Interviewer: The target is a ribonuclease III family protein from Streptomyces, possibly just one domain of it: MLDVSVAPETLARALTHRSYAEAHEVPDNEPLMALGDAVLGLVATETLFRNHPDLTKGELPRLRARMVNSITLARIARGVGLGRHVRISADEEAENGRDKPSVLADVLEAVVGAVCADQGRDAAVELVHRLFDPLVELTGAHQDDEPARTKSQRPARPNRSAQRHRRSGA

The starting nanobody, numbered sequentially along its chain, is: QVQLVETGGGLVQAGGSLRLSCATSGFDLGDNINGWYRQAPGKERELVASIISLNITAYADSVKGRFTISRDNAKNTISLEMNSLKPDDTAVYYCNIEEPAYGVTNNWGQGTQVTVSS

Predicted complex (target, then binder):
């Protein structure tokens, strides 16, 4: 069986954006996001090490940041329809929150974190490979990546955990 | 317009198996949270199983390892395979589609009775 299973409460939490959690006084997905971010970083580092074993100490963090930045994560989340599952506040809904890169990236990280918390690291790593390997192949071959060149002008994300505060006003 | 119709319920001996099916129309199953709930007489409706994109699933502890939720987007069908049935599984089973856009909207079928005898 290739499908992954998660406890209902853990899955519901992963799908609960802070805007909904605050409005309804329930736990948000931020601790699961932190766990997912760590798993994504591990997989990205392993991939870079395997494919580019000659990278210097300074090159690895920069390339890793390009693989797992919020724009890339949001694109993956959008491609698999995760934004439609997230619970957000009515105000966030009115601002088209389900399509915002920050919300999409957050929910992807939280889902990876939920699988890690419930099923362990190896299951979470397998999920990340399913998410990234097909998308990397498609992005390299297909024209739906055309707007990505305009995205390359956005600042790189120097520290993803420290900078999430900037998106709360969106 | 939108419809959910459950089938496959019935009477079965303990230890037996049933497969419930929910025919849906008016939904894009891949974009929604799909689930099965059940309600025994005198009890509140409870989640049995749910499935989201990427086939990430969730199961109530009481059915874990015995029940399997699946969906077929091409046929617009949500299924629940129930094995090793117990008398405590006796309930009306409801198909559910949760549409999270503009708040959370739950869509329910009429339900199908499952009765497990010893």
């Amino acid at each position: 069986m290739l499908d992954v299973s998660v406890a209902p409460e853990t899955l519901a939490r992963a799908l609960t954006h802070r805007s909904y959690a605050e409005a309804h006084e329930v736990p948000d997905n931020e601790p699961l996001m932190a766990l997912g971010d760590a798993v994504l970083g591990l997989v990205a580092t392993e991939t870079l090490f395997r494919n580019h074993p000659d990278l210097t100490k300074g090159e690895l963090p920069r390339l890793r940041a390009r693989m797992v930045n919020s724009i890339t994560l949001a694109r993956i989340a959008r491609g698999v329809g995760l934004g439609r599952h997230v619970r957000i506040s009515a105000d966030e809904e009115a601002e088209n929150g389900r399509d915002k890169p920050s919300v999409l990236a957050d929910v992807l990280e939280a889902v990876v974190g939920a699988v890690c918390a419930d099923q362990g690291r190896d299951a979470a790593v397998e999920l990340v490979h399913r998410l990234f390997d097909p998308l990397v192949e498609l992005t390299g071959a297909h024209q739906d990546d055309e707007p990505a060149r305009t995205k390359s002008q956005r600042p790189a994300r120097p520290n993803r955990s420290a900078q999430r505060h900037r998106r709360s006003g969106a | 317009q939108v419809q959910l119709v459950e089938t496959g319920g019935g009477l079965v001996q303990a230890g037996g198996s049933l497969r419930l099916s929910c025919a849906t129309s008016g939904f894009d199953l891949g974009d929604n949270i799909n689930g099965w709930y059940r309600q025994a007489p005198g009890k509140e409706r409870e989640l049995v199983a749910s499935i989201i994109s990427l086939n990430i699933t969730a199961y109530a502890d009481s059915v874990k390892g015995r029940f399997t939720i699946s969906r077929d987007n091409a046929k617009n069908t949500i299924s629940l395979e129930m094995n090793s049935l117990k008398p405590d599984d006796t309930a009306v089973y409801y198909c559910n589609i949760e549409e999270p856009a503009y708040g959370v909207t739950n869509n329910w079928g009429q339900g199908t009775q499952v009765t497990v005898s010893s």

Designer: All the structures and binding outcomes here are computational predictions, not measurements.

Interviewer: What happens with D31->N, A58->G and Y102->D together?

Designer: The variant ranks lower than the starting design. Originally, D31 in CDR1 forms a salt bridge with target R84, A58 in CDR2 rests against target P8, and Y102 in CDR3 grazes target E93. The variant has no reliable docked structure. Losing a charge pair, removing a methyl group or bringing two acids together could each cost something, but their effects can't be separated.

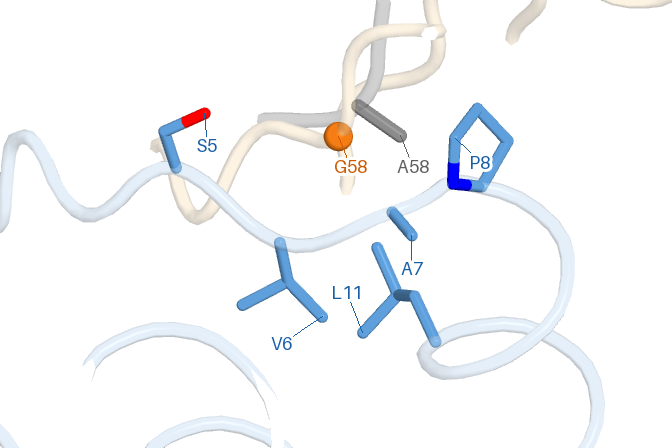
A58->G near target S5, V6, A7, P8 and L11, with the old side chain gray, the new one orange and target residues blue. These views use one predicted model apiece and draw its polar contacts as dashes; the text counts only contacts that most of the models share.

Interviewer: And Y59->R, in CDR2?

Designer: It is disfavored by the calculation. The tyrosine only brushes target S5, V6 and P8, and with arginine the binder can't be placed with confidence. Such faint contacts don't explain the loss.

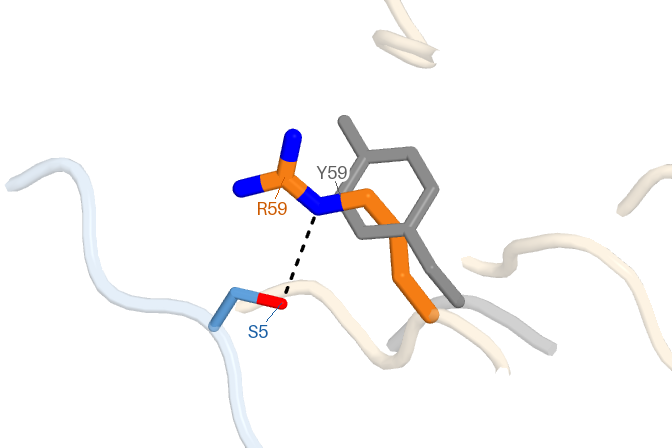
Y59->R beside target S5.

Interviewer: What about L54->G, in the same loop?

Designer: That is predicted to be strongly advantageous, and it becomes the running best. Leucine lies against target V80 and L131, whereas glycine makes backbone-to-backbone hydrogen bonds with target L2, D3 and V80. Elsewhere, binder S53 gains contact with target G81, and binder I56 with target L2 and L11, although binder P100 leaves target H85. I infer that removing the side chain lets the loop settle close enough for its backbone to pair with the target's.

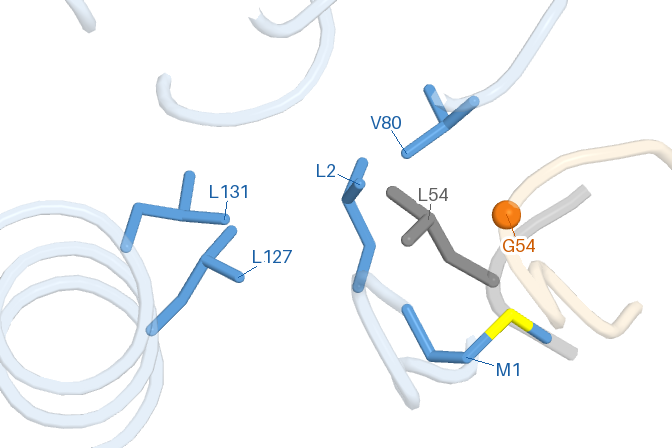
L54->G among target M1, L2, V80, L127 and L131.

Interviewer: How does A101->I in CDR3 fare?

Designer: It ranks lower than the running best. Alanine and isoleucine both make only glancing contact with target R98, so the extra bulk gains nothing visible. The contacts leave the penalty unexplained.

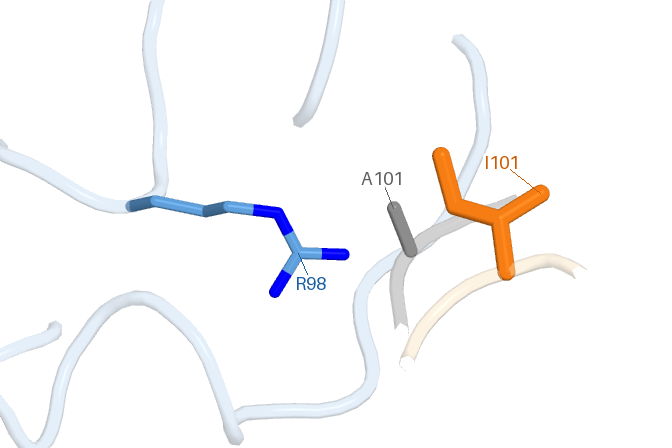
A101->I near target R98, with the old binder laid onto the new pose.

Interviewer: What does S53->I do in CDR2?

Designer: It is expected to hurt badly. The serine nestles against target G81 and H85, hydrogen bonding to H85 through both its backbone and its side chain. With isoleucine, no dependable pose emerges. A larger, branched side chain without a hydroxyl probably suits this close polar contact poorly.

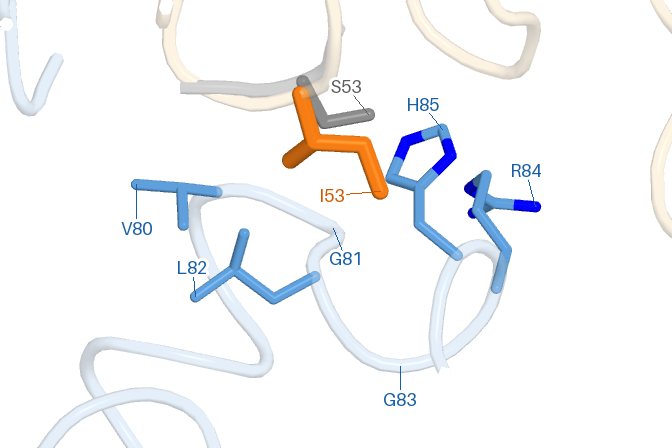
S53->I among target V80 through H85, with the variant laid onto the earlier design's pose.

Interviewer: And P100->R, in CDR3?

Designer: The calculation favors it, making it the new running best. Proline leans on target R84. Arginine instead lies along target H85 and R87 and hydrogen bonds to the H85 backbone, while its own backbone bonds to target R98. Binder S53 also picks up a hydrogen bond to the backbone of target V80. Arginine's reach and hydrogen-bond donors seem to outweigh the nearby positive charge of R87.

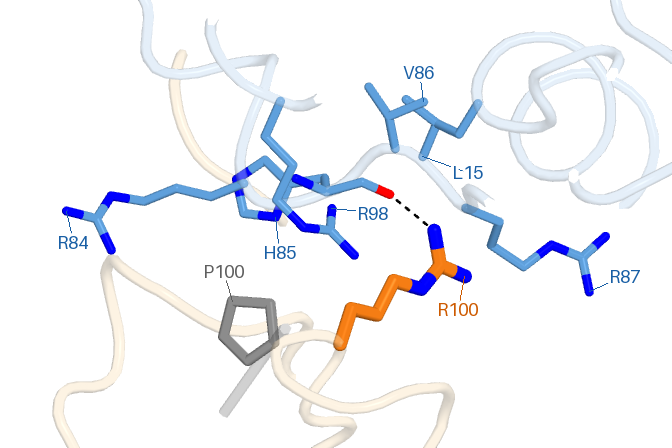
P100->R with target L15, R84, H85, V86, R87 and R98.

Interviewer: What comes of I56->F, in CDR2?

Designer: The prediction is that it's severely damaging. Isoleucine fits against a hydrophobic cluster of target L2, V4 and L11, and the phenylalanine variant has no trustworthy pose. Both side chains are nonpolar, so shape is the likely problem: a wide, rigid ring may not fit there.

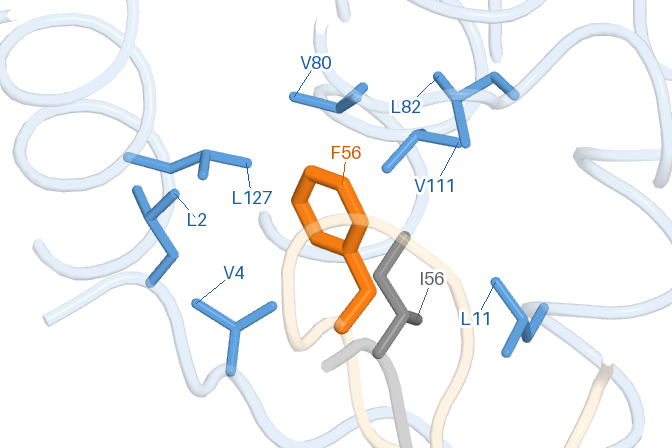
I56->F among target L2, V4, L11, V80, L82, V111 and L127.

Interviewer: What about A101->I, now with R100 beside it?

Designer: This time it ranks higher and joins the running best. Here alanine just skims target E93, while isoleucine sits against target R98, presumably using the nonpolar part of that long side chain. The only sequence difference from the earlier attempt is P100->R, which may position the loop so that isoleucine can reach. A substitution's value can depend on its neighbor.

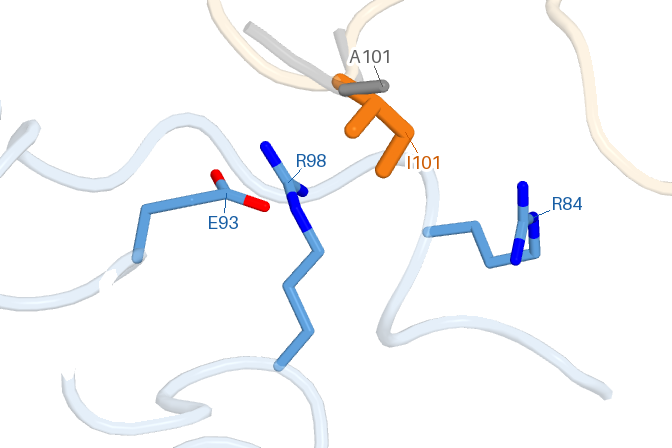
A101->I with target R84, E93 and R98.

Interviewer: How do N32->G, N55->L and T57->Q do as a set?

Designer: They are heavily disfavored by the calculation. N32 in CDR1 hardly reaches target H85, but the two CDR2 residues are closely engaged. N55 contacts target M1 and D3, hydrogen bonds to D3 and pairs its backbone with target V4. T57 pairs with the backbone of V4 and V6, in a target strand, and also hydrogen bonds to S5. The variant yields no credible pose. Disturbing that strand pairing is a plausible cause, though no single substitution can be blamed.

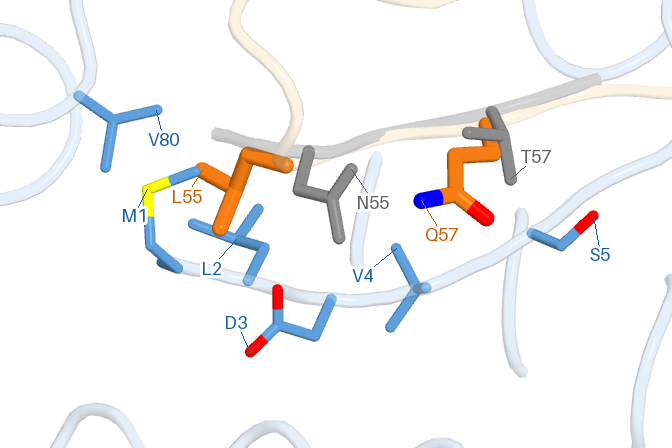
N55->L and T57->Q near target M1 through S5 and V80, with the variant laid onto the earlier design's pose.

Interviewer: And S53->T?

Designer: That is expected to hurt. In the running best, serine hydrogen bonds to target H85 and to the backbone of V80 and G81. Threonine keeps the V80 bond and presses against target V80, G81, L82 and H85, but the other hydrogen bonds disappear. Taken with the isoleucine result, this suggests there is little room for a branch, even when the hydroxyl remains.

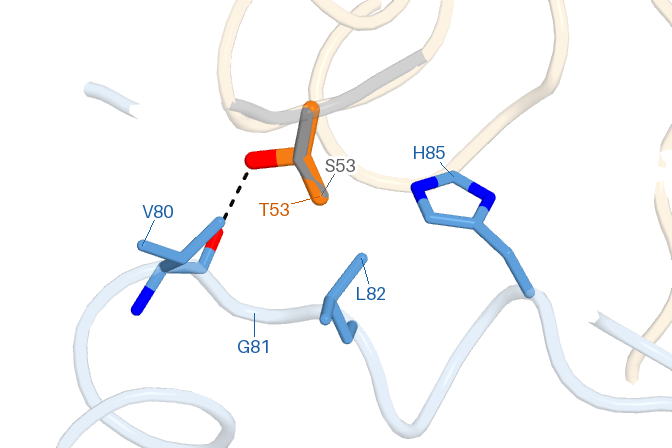
S53->T with target V80, G81, L82 and H85.

Interviewer: What happens with G30->Y, Y102->G and V104->I?

Designer: The combination is predicted to be advantageous, and all three enter the running best. In CDR1, G30 grazes target H85, and Y30 only grazes R84 and H85. In CDR3, Y102 rests on target E93, whereas G102 hydrogen bonds to it through the backbone. V104 has no consistent contact, but the longer I104 reaches target Y20 and R87. The CDR3 contacts offer a reasonable explanation, but none of the substitutions is isolated.

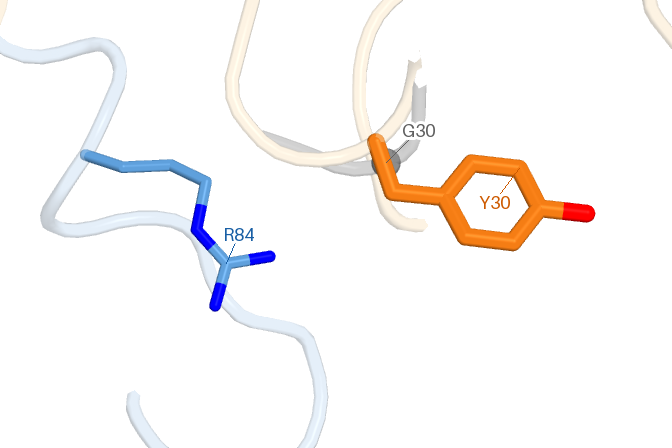
G30->Y beside target R84.

Interviewer: What does N32->I do by itself?

Designer: It ranks far lower. Both asparagine and isoleucine make only marginal contact with target H85, so the interface doesn't account for it. Asparagine may support the binder's own loop shape, which would also fit the earlier variant containing N32->G, but that is conjecture.

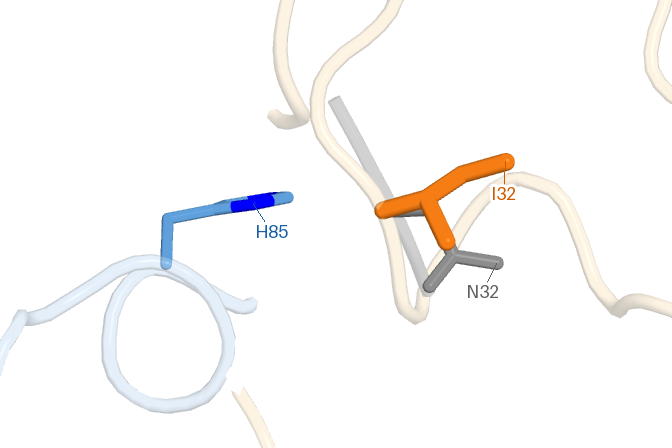
N32->I beside target H85.

Interviewer: How about Y30->W?

Designer: It is predicted to be tolerated, with about the same rank, so Y30 stays. Tryptophan lies against target R84, where tyrosine only brushes R84 and H85. Aromatic rings often pair well with arginine, but the added contact brings no clear gain.

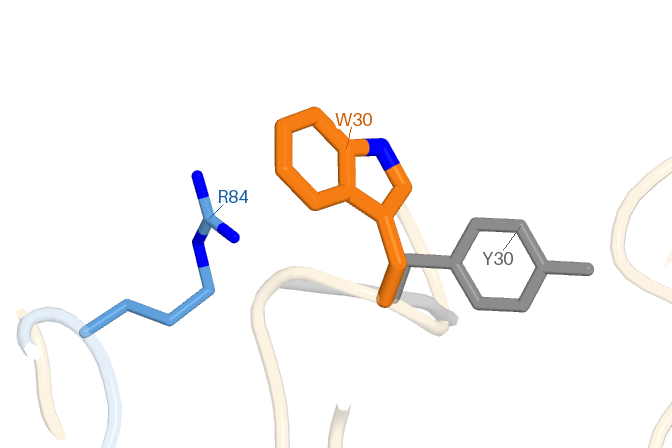
Y30->W beside target R84.

Interviewer: And Y30->F?

Designer: The calculation is essentially indifferent, and the running best is unchanged. Phenylalanine also trades tyrosine's light contacts for a firmer one with target R84. Neither the hydroxyl nor the ring size seems to matter much here.

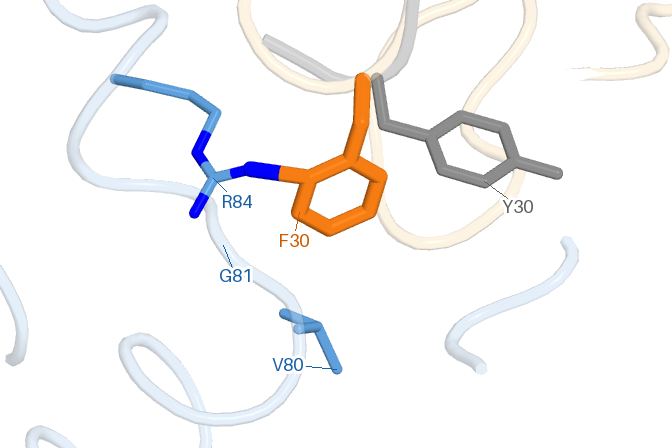
Y30->F with target V80, G81 and R84.

Interviewer: What is the effect of G54->E?

Designer: It is predicted to be very damaging. Glycine pairs its backbone with target L2 and D3, and with glutamate the binder has no convincing placement. Charge near D3 could contribute, but uncharged leucine also ranks far below glycine. The simpler inference is that a side chain obstructs the close backbone approach.

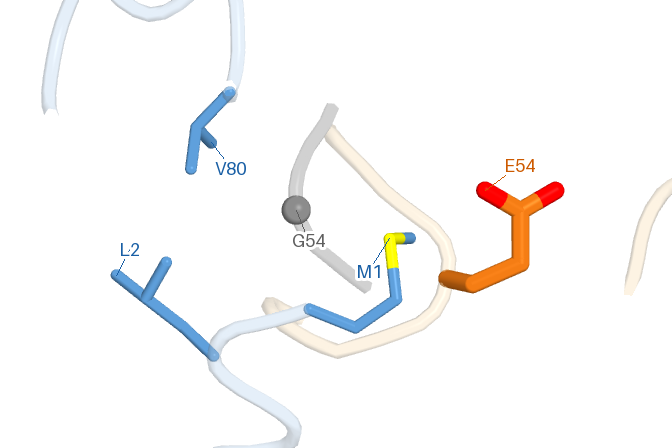
G54->E near target M1, L2 and V80, with the variant laid onto the earlier design's pose.

Interviewer: Which design comes out best overall?

Designer: The one carrying G30->Y, L54->G, P100->R, A101->I, Y102->G and V104->I. It ranks far higher than the start, and its interface is predicted with confidence.

Its sequence is: QVQLVETGGGLVQAGGSLRLSCATSGFDLYDNINGWYRQAPGKERELVASIISGNITAYADSVKGRFTISRDNAKNTISLEMNSLKPDDTAVYYCNIEERIGGITNNWGQGTQVTVSS

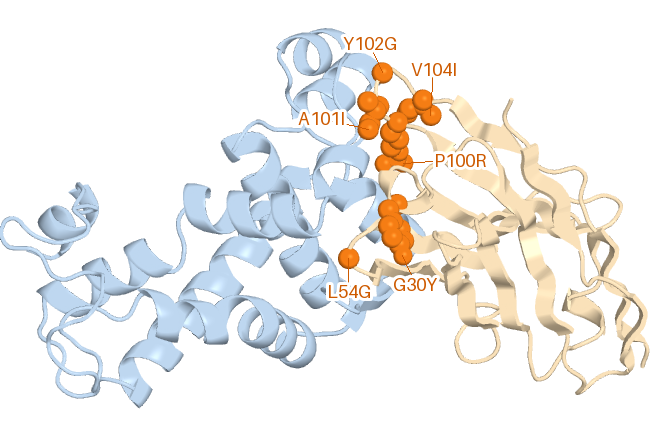
The whole final complex, with the target pale blue, the binder pale orange and the side chains that differ from the start as orange spheres.

Interviewer: So what does this target want from a binder?

Designer: The predictions favor a CDR2 that pairs closely with the target backbone from L2 to V6. That means glycine at binder position 54, with N55 and T57 supplying hydrogen bonds. Position 53 suits a small, unbranched hydroxyl side chain for target V80, G81 and H85, and position 56 suits isoleucine for target L2, V4 and L11. Around these, binder L47 and A58 cover target P8, I52 meets target L15 and H85, and D31 keeps its salt bridge to target R84.

In CDR3, the predictions favor arginine at 100 against target H85 and R87 and, with it in place, isoleucine at 101 against target R84 and R98. G102 and I104 are supported only as part of a group with Y30, a position where all three aromatics rank alike. The predictions argue against isoleucine at 32, arginine at 59 and, above all, added bulk at 53, 54 or 56.